# Exploring a minibinder against a CENP-V/GFA domain-containing protein

The target is a bacterial CENP-V/GFA domain-containing protein.

Target sequence: MAKTETNRGACLCGAVSYQVLGPLRPVVACHCNQCRRASGHHVAATSANRGDLRITGEDAITWFTSSPGIRRGFCRFCGSNLFWDNQARPSVSIMSGTLDRPTNLTLIGHIHTASKGDYYEIADGLPSHPHDDHSLTS

Starting binder sequence: MKSAREERKEALRKAIELVERMLNGEEVTEEELEEFLNLEVDDKDVEIAKARVAELYEHYFKPYRKDPGEEGIDALRRFLNFLRRLLEQ

Co-folded model of the target and the binder:
Amino acid sequence: MAKTETNRGACLCGAVSYQVLGPLRPVVACHCNQCRRASGHHVAATSANRGDLRITGEDAITWFTSSPGIRRGFCRFCGSNLFWDNQARPSVSIMSGTLDRPTNLTLIGHIHTASKGDYYEIADGLPSHPHDDHSLTS
Amino acid sequence: MKSAREERKEALRKAIELVERMLNGEEVTEEELEEFLNLEVDDKDVEIAKARVAELYEHYFKPYRKDPGEEGIDALRRFLNFLRRLLEQ
Repeated sequence: MAKTETNRGACLCGAVSYQVLGPLRPVVACHCNQCRRASGHHVAATSANRGDLRITGEDAITWFTSSPGIRRGFCRFCGSNLFWDNQARPSVSIMSGTLDRPTNLTLIGHIHTASKGDYYEIADGLPSHPHDDHSLTS
Repeated sequence: MKSAREERKEALRKAIELVERMLNGEEVTEEELEEFLNLEVDDKDVEIAKARVAELYEHYFKPYRKDPGEEGIDALRRFLNFLRRLLEQ
């Protein structure tokens, strides 16, 4: 039986909000240098098909091109990091902490651990990859 | 002869009123919401307020009539605080 659950989320101040009209990928933690700088630690993100993501308050998003073809969206009022968007892909990554509970999502692994901050250990027993791993992020 | 700044303030005060009424379980009709959404104010922050107030109404207030639940209350309160900060600018 196909389940048509809808997830919703917003930035801290609520000026940006969104709805996902389809499935979300399980959560993956990314420890890369850009994610560290963007968040102050690491990110934990899910992903939605681009056609399923409905954003309200788009004018409140600042999009920063962080690499060729890749942009990071954050709220210009409160600074909440919301989206990572590789524009060549059919999906958009969503910072899982901006989702309203219940999410029905689970963290399933870690990528880019080679550039992880040196002030913590990953001790959850989940798969950890020094670089990218397409099987986790697909 | 209202200035652009005064038109912005009036629209933000109206948004605050509607969100406060939704938080307090007071009646907000679709007609009142529509009147607010039809305000002609050339201000990006007012457009954000219009969009979010409409979403909060449709998702958290209208289906539950005065009982938006914990997530709805939190969403309304956070946005109310945002609107109040905008008004202070």

Every structure and binding outcome here is a prediction from modeled complexes, not a measurement.

## Round 1

Problem: Classify the predicted effect of the binder swaps Lys44Trp and Arg52Gln on affinity: enhancing, neutral or detrimental?

Solution: Detrimental, so the starting design remains the incumbent, our best so far. On binder helix 3, Arg52 hydrogen-bonds to target Ser17 and the target's Gly14 backbone, while Lys44 has no steady partner. The variant cannot be placed confidently. Losing arginine's bonds may matter, but so may the bulky tryptophan.

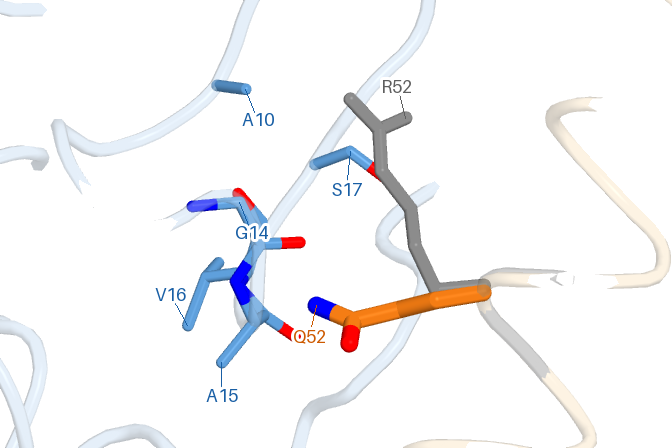
Arg52Gln overlaid on the incumbent's pose near target Gly14 and Ser17, with the old side chain gray, the new one orange and target residues blue. Only one of the repeated predictions is pictured each time, with dashes for its possible hydrogen bonds; the text counts only contacts that most of the models share.

## Round 2

Problem: Is the Arg52Lys, Leu86Tyr variant expected to keep, gain or lose binding?

Solution: Likely to lose binding. No reliable pose emerges. Lysine keeps arginine's charge but lacks its branched hydrogen-bonding tip, and tyrosine may fit poorly where Leu86, on binder helix 4, rests against target Phe77.

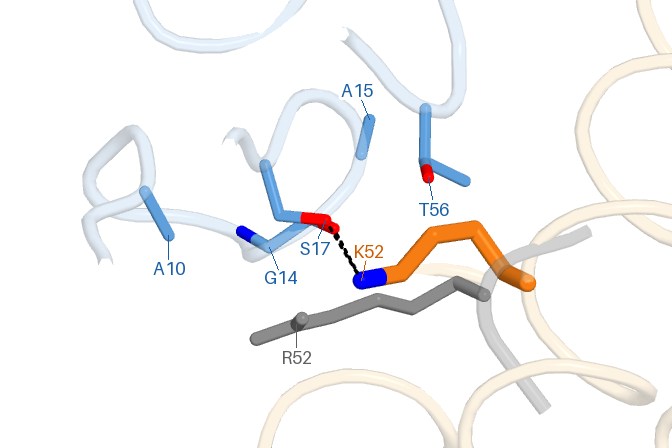
Arg52Lys near target Gly14, Ala15 and Ser17.

## Round 3

Problem: How is predicted binding affected by Ala51Asn with His59Asp?

Solution: Negatively. On binder helix 3, Ala51 only grazes target Thr56, whereas His59 lies against target Arg8 and hydrogen-bonds to it. Aspartate might seem a natural partner for arginine, but the variant's placement is too uncertain to show what goes amiss.

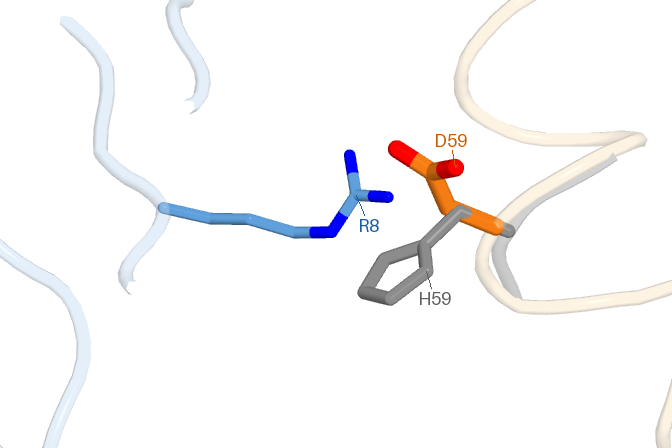
His59Asp overlaid on the incumbent's pose beside target Arg8.

## Round 4

Problem: Could you tell me whether Arg52Asn improves this binder's affinity?

Solution: Yes, predicted affinity improves, and this variant becomes the incumbent. Asparagine keeps the hydrogen bond to target Ser17 and bonds to the target backbone at Ala15 instead of Gly14. A short, neutral amide seems to suit these polar groups.

Other contacts shift too. Binder Glu55 and Tyr60 settle against target Arg8, and Glu55 trades its bond to target Ser17 for one to target Gln19. Binder His59 loses its bond to target Arg8, and binder Leu86 its packing against target Phe77.

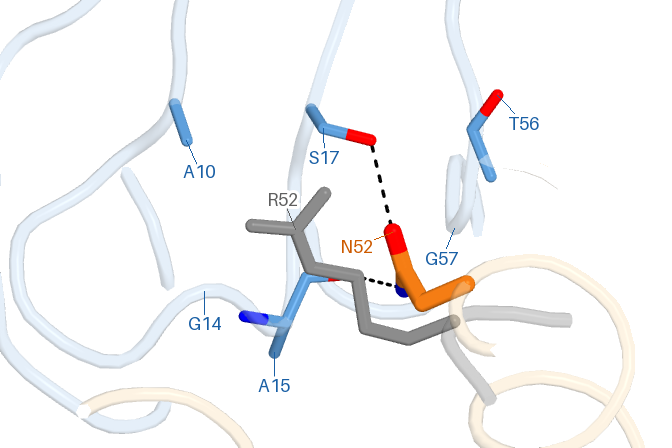
Arg52Asn near target Gly14, Ala15 and Ser17.

## Round 5

Problem: Suppose we are deciding whether to order the Tyr64Gly, Arg85Trp variant. Should we expect better or worse binding than the incumbent's?

Solution: Better; predicted binding improves, and both swaps carry forward. On binder helix 4, Arg85 merely brushes target Cys13, whereas tryptophan lies against target Phe77. Binder Arg78 also gains packing against target Leu12. In a binder loop, glycine gives up Tyr64's faint touch on target Lys3. The new aromatic contact is a plausible cause, although neither swap is tested alone.

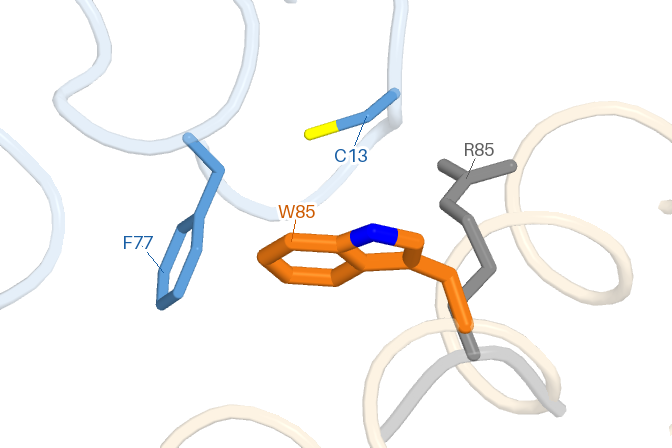
Arg85Trp near target Cys13 and Phe77.

## Round 6

Problem: Does Lys66Asp with Arg78Glu weaken or strengthen binding?

Solution: It greatly weakens predicted binding. Binder loop residue Lys66 has no lasting target contact, but Arg78, on helix 4, hydrogen-bonds to the backbone of target Cys11 and Leu12. Glutamate cannot donate such bonds, which may be why no dependable pose appears.

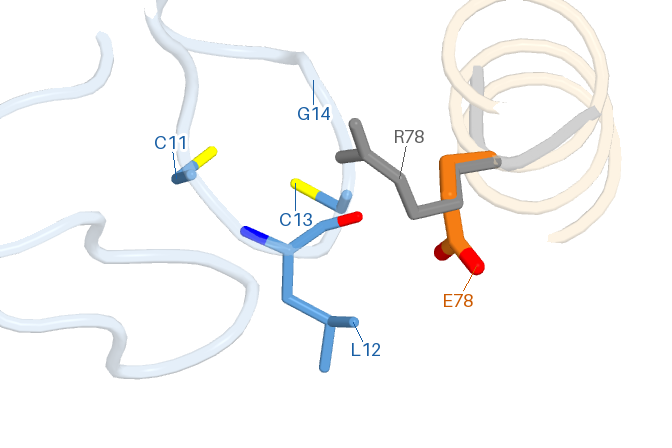
Arg78Glu overlaid on the incumbent's pose near target Cys11 and Leu12.

## Round 7

Problem: Classify the predicted effect of Glu71Gln with Trp85Ile: enhancing, neutral or detrimental?

Solution: Strongly detrimental. Glu71, on binder helix 4, forms a salt bridge with target Arg101 while sitting near the like charge of target Asp100. Glutamine removes both attraction and repulsion, and bonds to that arginine's backbone. Isoleucine loses tryptophan's contact with target Phe77, and binder Arg78 no longer rests on target Leu12. Either swap could account for the drop.

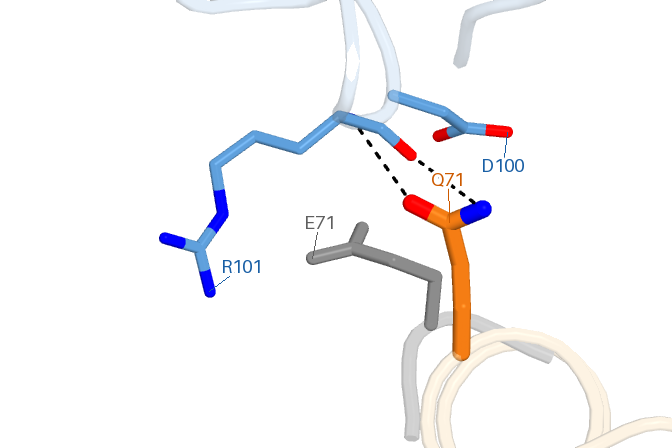
Glu71Gln beside target Asp100 and Arg101.

## Round 8

Problem: Would you expect the Tyr60Arg, Phe79Gly variant to keep, gain or lose binding?

Solution: Likely to lose a great deal. Binder Arg60 gains a salt bridge with target Asp100, but glycine removes the helix 4 ring that covers target Gly14. Binder Asp45 also loses its salt bridge with target Arg76, and binder Ile48 its packing against target Asp59 and Ala60. The new charge pair apparently cannot repay these losses.

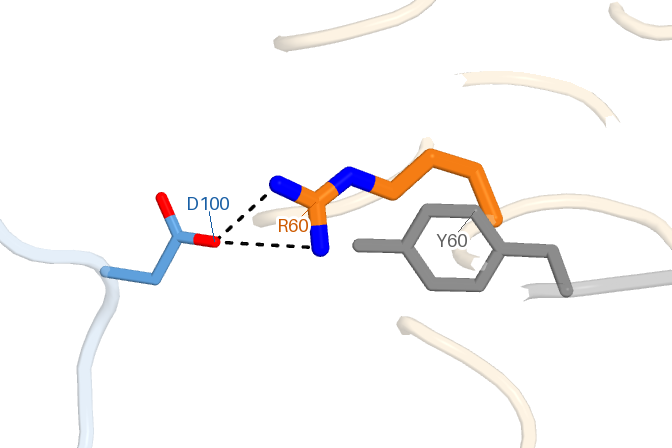
Tyr60Arg beside target Asp100.

## Round 9

Problem: How is modeled binding affected by Ala51Thr?

Solution: Very negatively. Alanine grazes target Thr56, and threonine grazes target Thr56 and Gly57, so the contacts do not explain the drop. One possibility is that beta-branched threonine suits the helix less well.

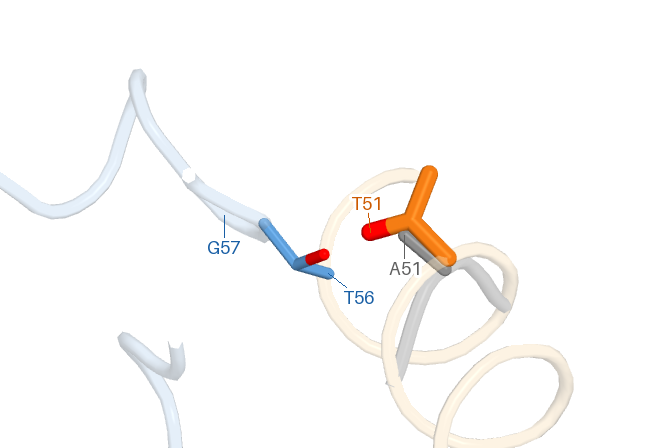
Ala51Thr near target Thr56 and Gly57.

## Round 10

Problem: Can anyone tell me whether Asn52Met with Phe82Val improves affinity?

Solution: No, predicted affinity drops sharply, and the model finds no convincing pose. Methionine cannot reproduce asparagine's hydrogen bonds. Valine is probably too small to replace Phe82, which reaches from binder helix 4 to nestle among target Cys13, Ala15 and Phe77.

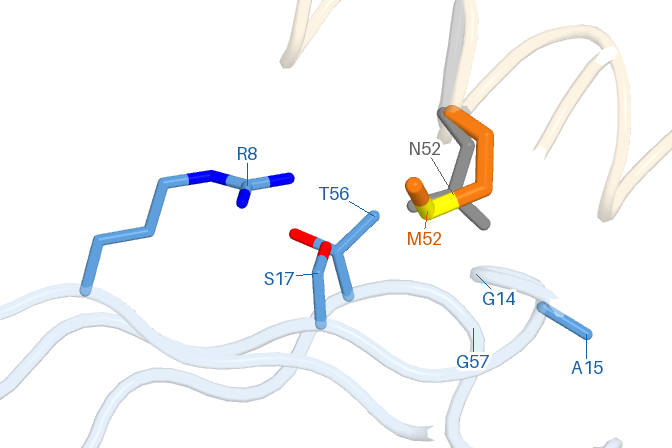
Asn52Met overlaid on the incumbent's pose near target Ala15 and Ser17.

## Round 11

Problem: Before ordering the Asn52Ala, Glu55Lys variant, should we expect it to bind better or worse than the incumbent?

Solution: Far worse; predicted binding plunges. The variant's placement is uncertain, but chemistry suggests two causes. Alanine cannot make asparagine's bonds to target Ala15 and Ser17, and lysine puts a positive charge where binder Glu55 forms a salt bridge with target Arg8.

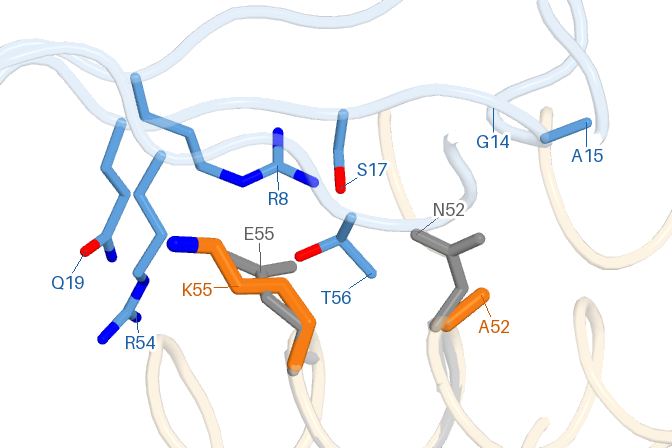
Asn52Ala and Glu55Lys overlaid on the incumbent's pose near target Arg8, Ala15 and Ser17.

## Round 12

Problem: Does Asn52Leu with Glu71Phe weaken or strengthen binding?

Solution: It severely weakens computed binding, leaving no trustworthy pose. Leucine is close to asparagine in size but has no polar tip, and phenylalanine cannot keep the salt bridge to target Arg101. Both sites may need polar side chains, though this pairing cannot separate them.

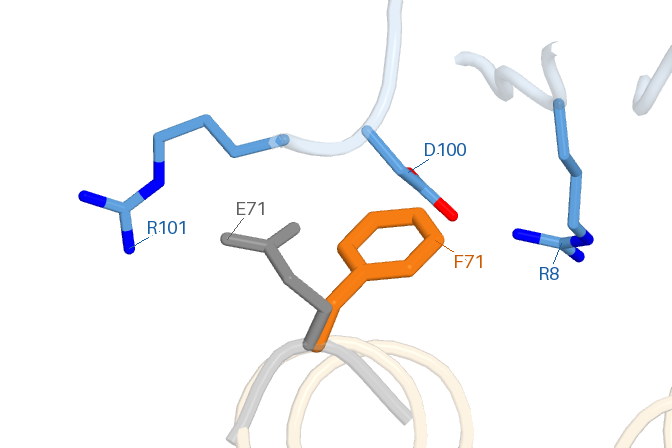
Glu71Phe overlaid on the incumbent's pose near target Asp100 and Arg101.

## Round 13

Problem: Is Glu71Asp with Phe79Thr predicted to be enhancing, neutral or detrimental?

Solution: Highly detrimental, with the binder's position unresolved. Aspartate keeps the charge but may fall short of target Arg101, while threonine offers little surface to lay over target Gly14.

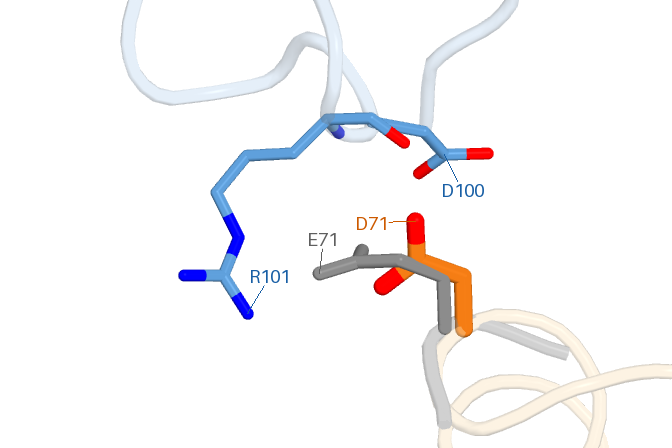
Glu71Asp beside target Asp100 and Arg101.

## Round 14

Problem: I would be glad to hear your guess: will the Glu55Thr, Glu71Gln variant keep, gain or lose binding?

Solution: It is expected to lose binding. Threonine gives up the salt bridge with target Arg8, and glutamine the one with target Arg101. New hydrogen bonds, from binder Gln71 to the target's Arg101 backbone and from binder His59 to target Arg8, seem not to compensate. Round 7 shares Glu71Gln and fares worse, hinting that Trp85Ile costs more than Glu55Thr.

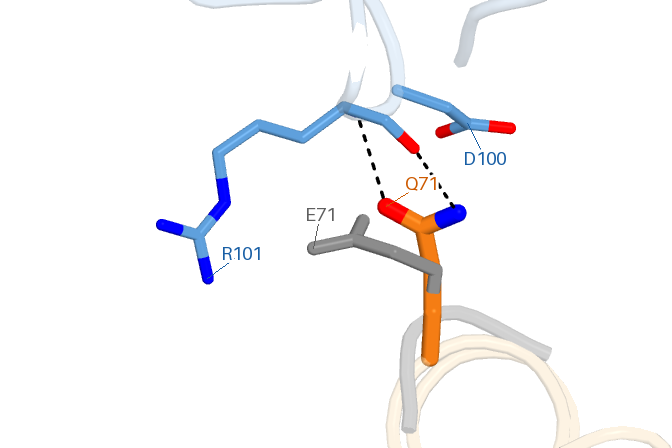
Glu71Gln near target Asp100 and Arg101.

## Round 15

Problem: How is predicted binding affected by Tyr57His with Arg77Glu?

Solution: Positively, and both swaps join the incumbent. Neither binder position, 57 on helix 3 or 77 on helix 4, steadily touches the target before or after, so contacts do not explain the gain. An indirect effect on the binder's fold or overall charge is possible.

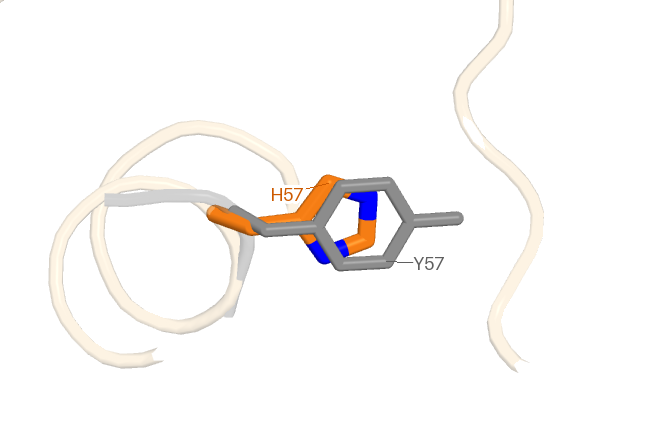
Tyr57His, with no target residue near enough to draw.

## Round 16

Problem: Would you tell me whether Glu71Val with Phe82Arg improves affinity?

Solution: No, predicted affinity falls steeply, and no clear pose emerges. Valine cannot pair with the charge of target Arg101. Arginine would bring a charge into the nonpolar patch of target Cys13, Ala15 and Phe77, which is probably costly.

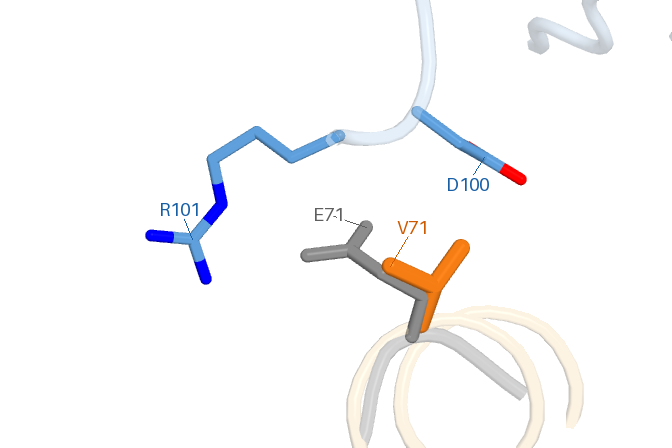
Glu71Val overlaid on the incumbent's pose near target Asp100 and Arg101.

## Round 17

Problem: If we order the Phe79Asn variant, should we expect better or worse binding than the incumbent's?

Solution: Much worse; modeled binding drops. Asparagine replaces the ring's packing on target Gly14 with a hydrogen bond to its backbone. Binder Asn52 also bonds there, but loses target Ser17. Glycine leaves its backbone exposed, and a broad, flat ring seems to suit that surface better than an extra bond does. That reading also fits rounds 8 and 13.

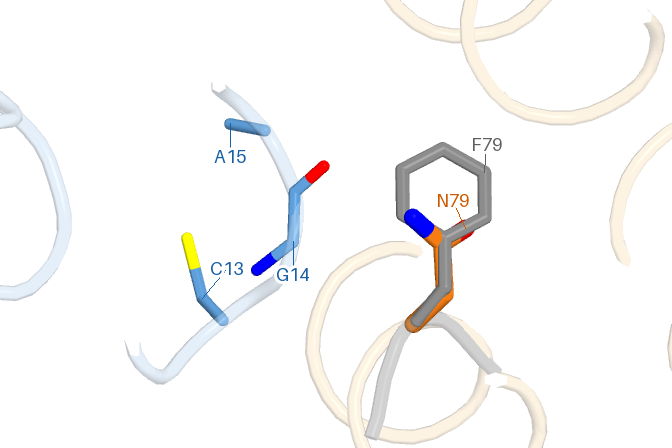
Phe79Asn near target Cys13, Gly14 and Ala15.

## What the target wants from a binder

The best design comes from round 15 and is predicted to bind far better than the start. It carries Arg52Asn, Tyr57His, Tyr64Gly, Arg77Glu and Arg85Trp.

Final sequence: MKSAREERKEALRKAIELVERMLNGEEVTEEELEEFLNLEVDDKDVEIAKANVAELHEHYFKPGRKDPGEEGIDALERFLNFLRWLLEQ

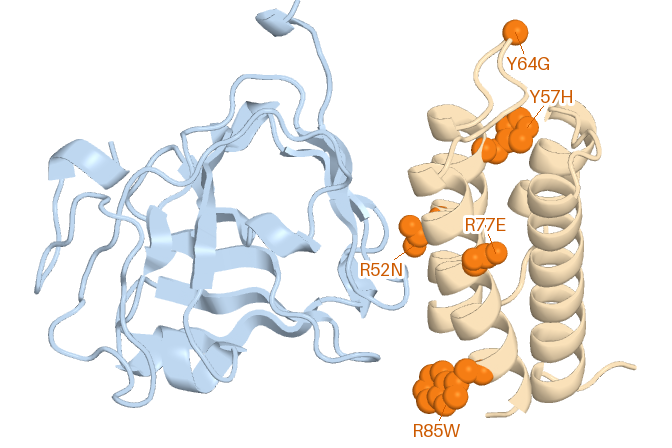
The final complex, with the target pale blue, the binder pale orange and side chains that differ from the start as orange spheres.

The predictions favor an aromatic face on binder helix 4: Phe79 over target Gly14, Phe82 against target Cys13, Ala15 and Phe77, and Trp85 against that same target ring. Binder Ile48 and Leu86 complete this nonpolar patch.

Around it, they favor matched polar groups. Binder Asn52 offers a short amide to target Ala15 and Ser17, binder Arg78 donates bonds to the backbone of target Cys11 and Leu12, and binder Tyr60 bonds to target Arg8 and Asp100. The binder's acidic Asp45, Glu55 and Glu71 pair with target Arg76, Arg8 and Arg101, respectively, and binder Lys44 pairs with target Asp59.

Single swaps give the clearest guidance: the predictions prefer asparagine to arginine at binder position 52, alanine to threonine at 51, and phenylalanine to asparagine at 79. Paired swaps suggest, less firmly, avoiding nonpolar residues at 52, reversed charges at 55 or 78, replacement of Glu71, and loss of the rings at 82 or 85.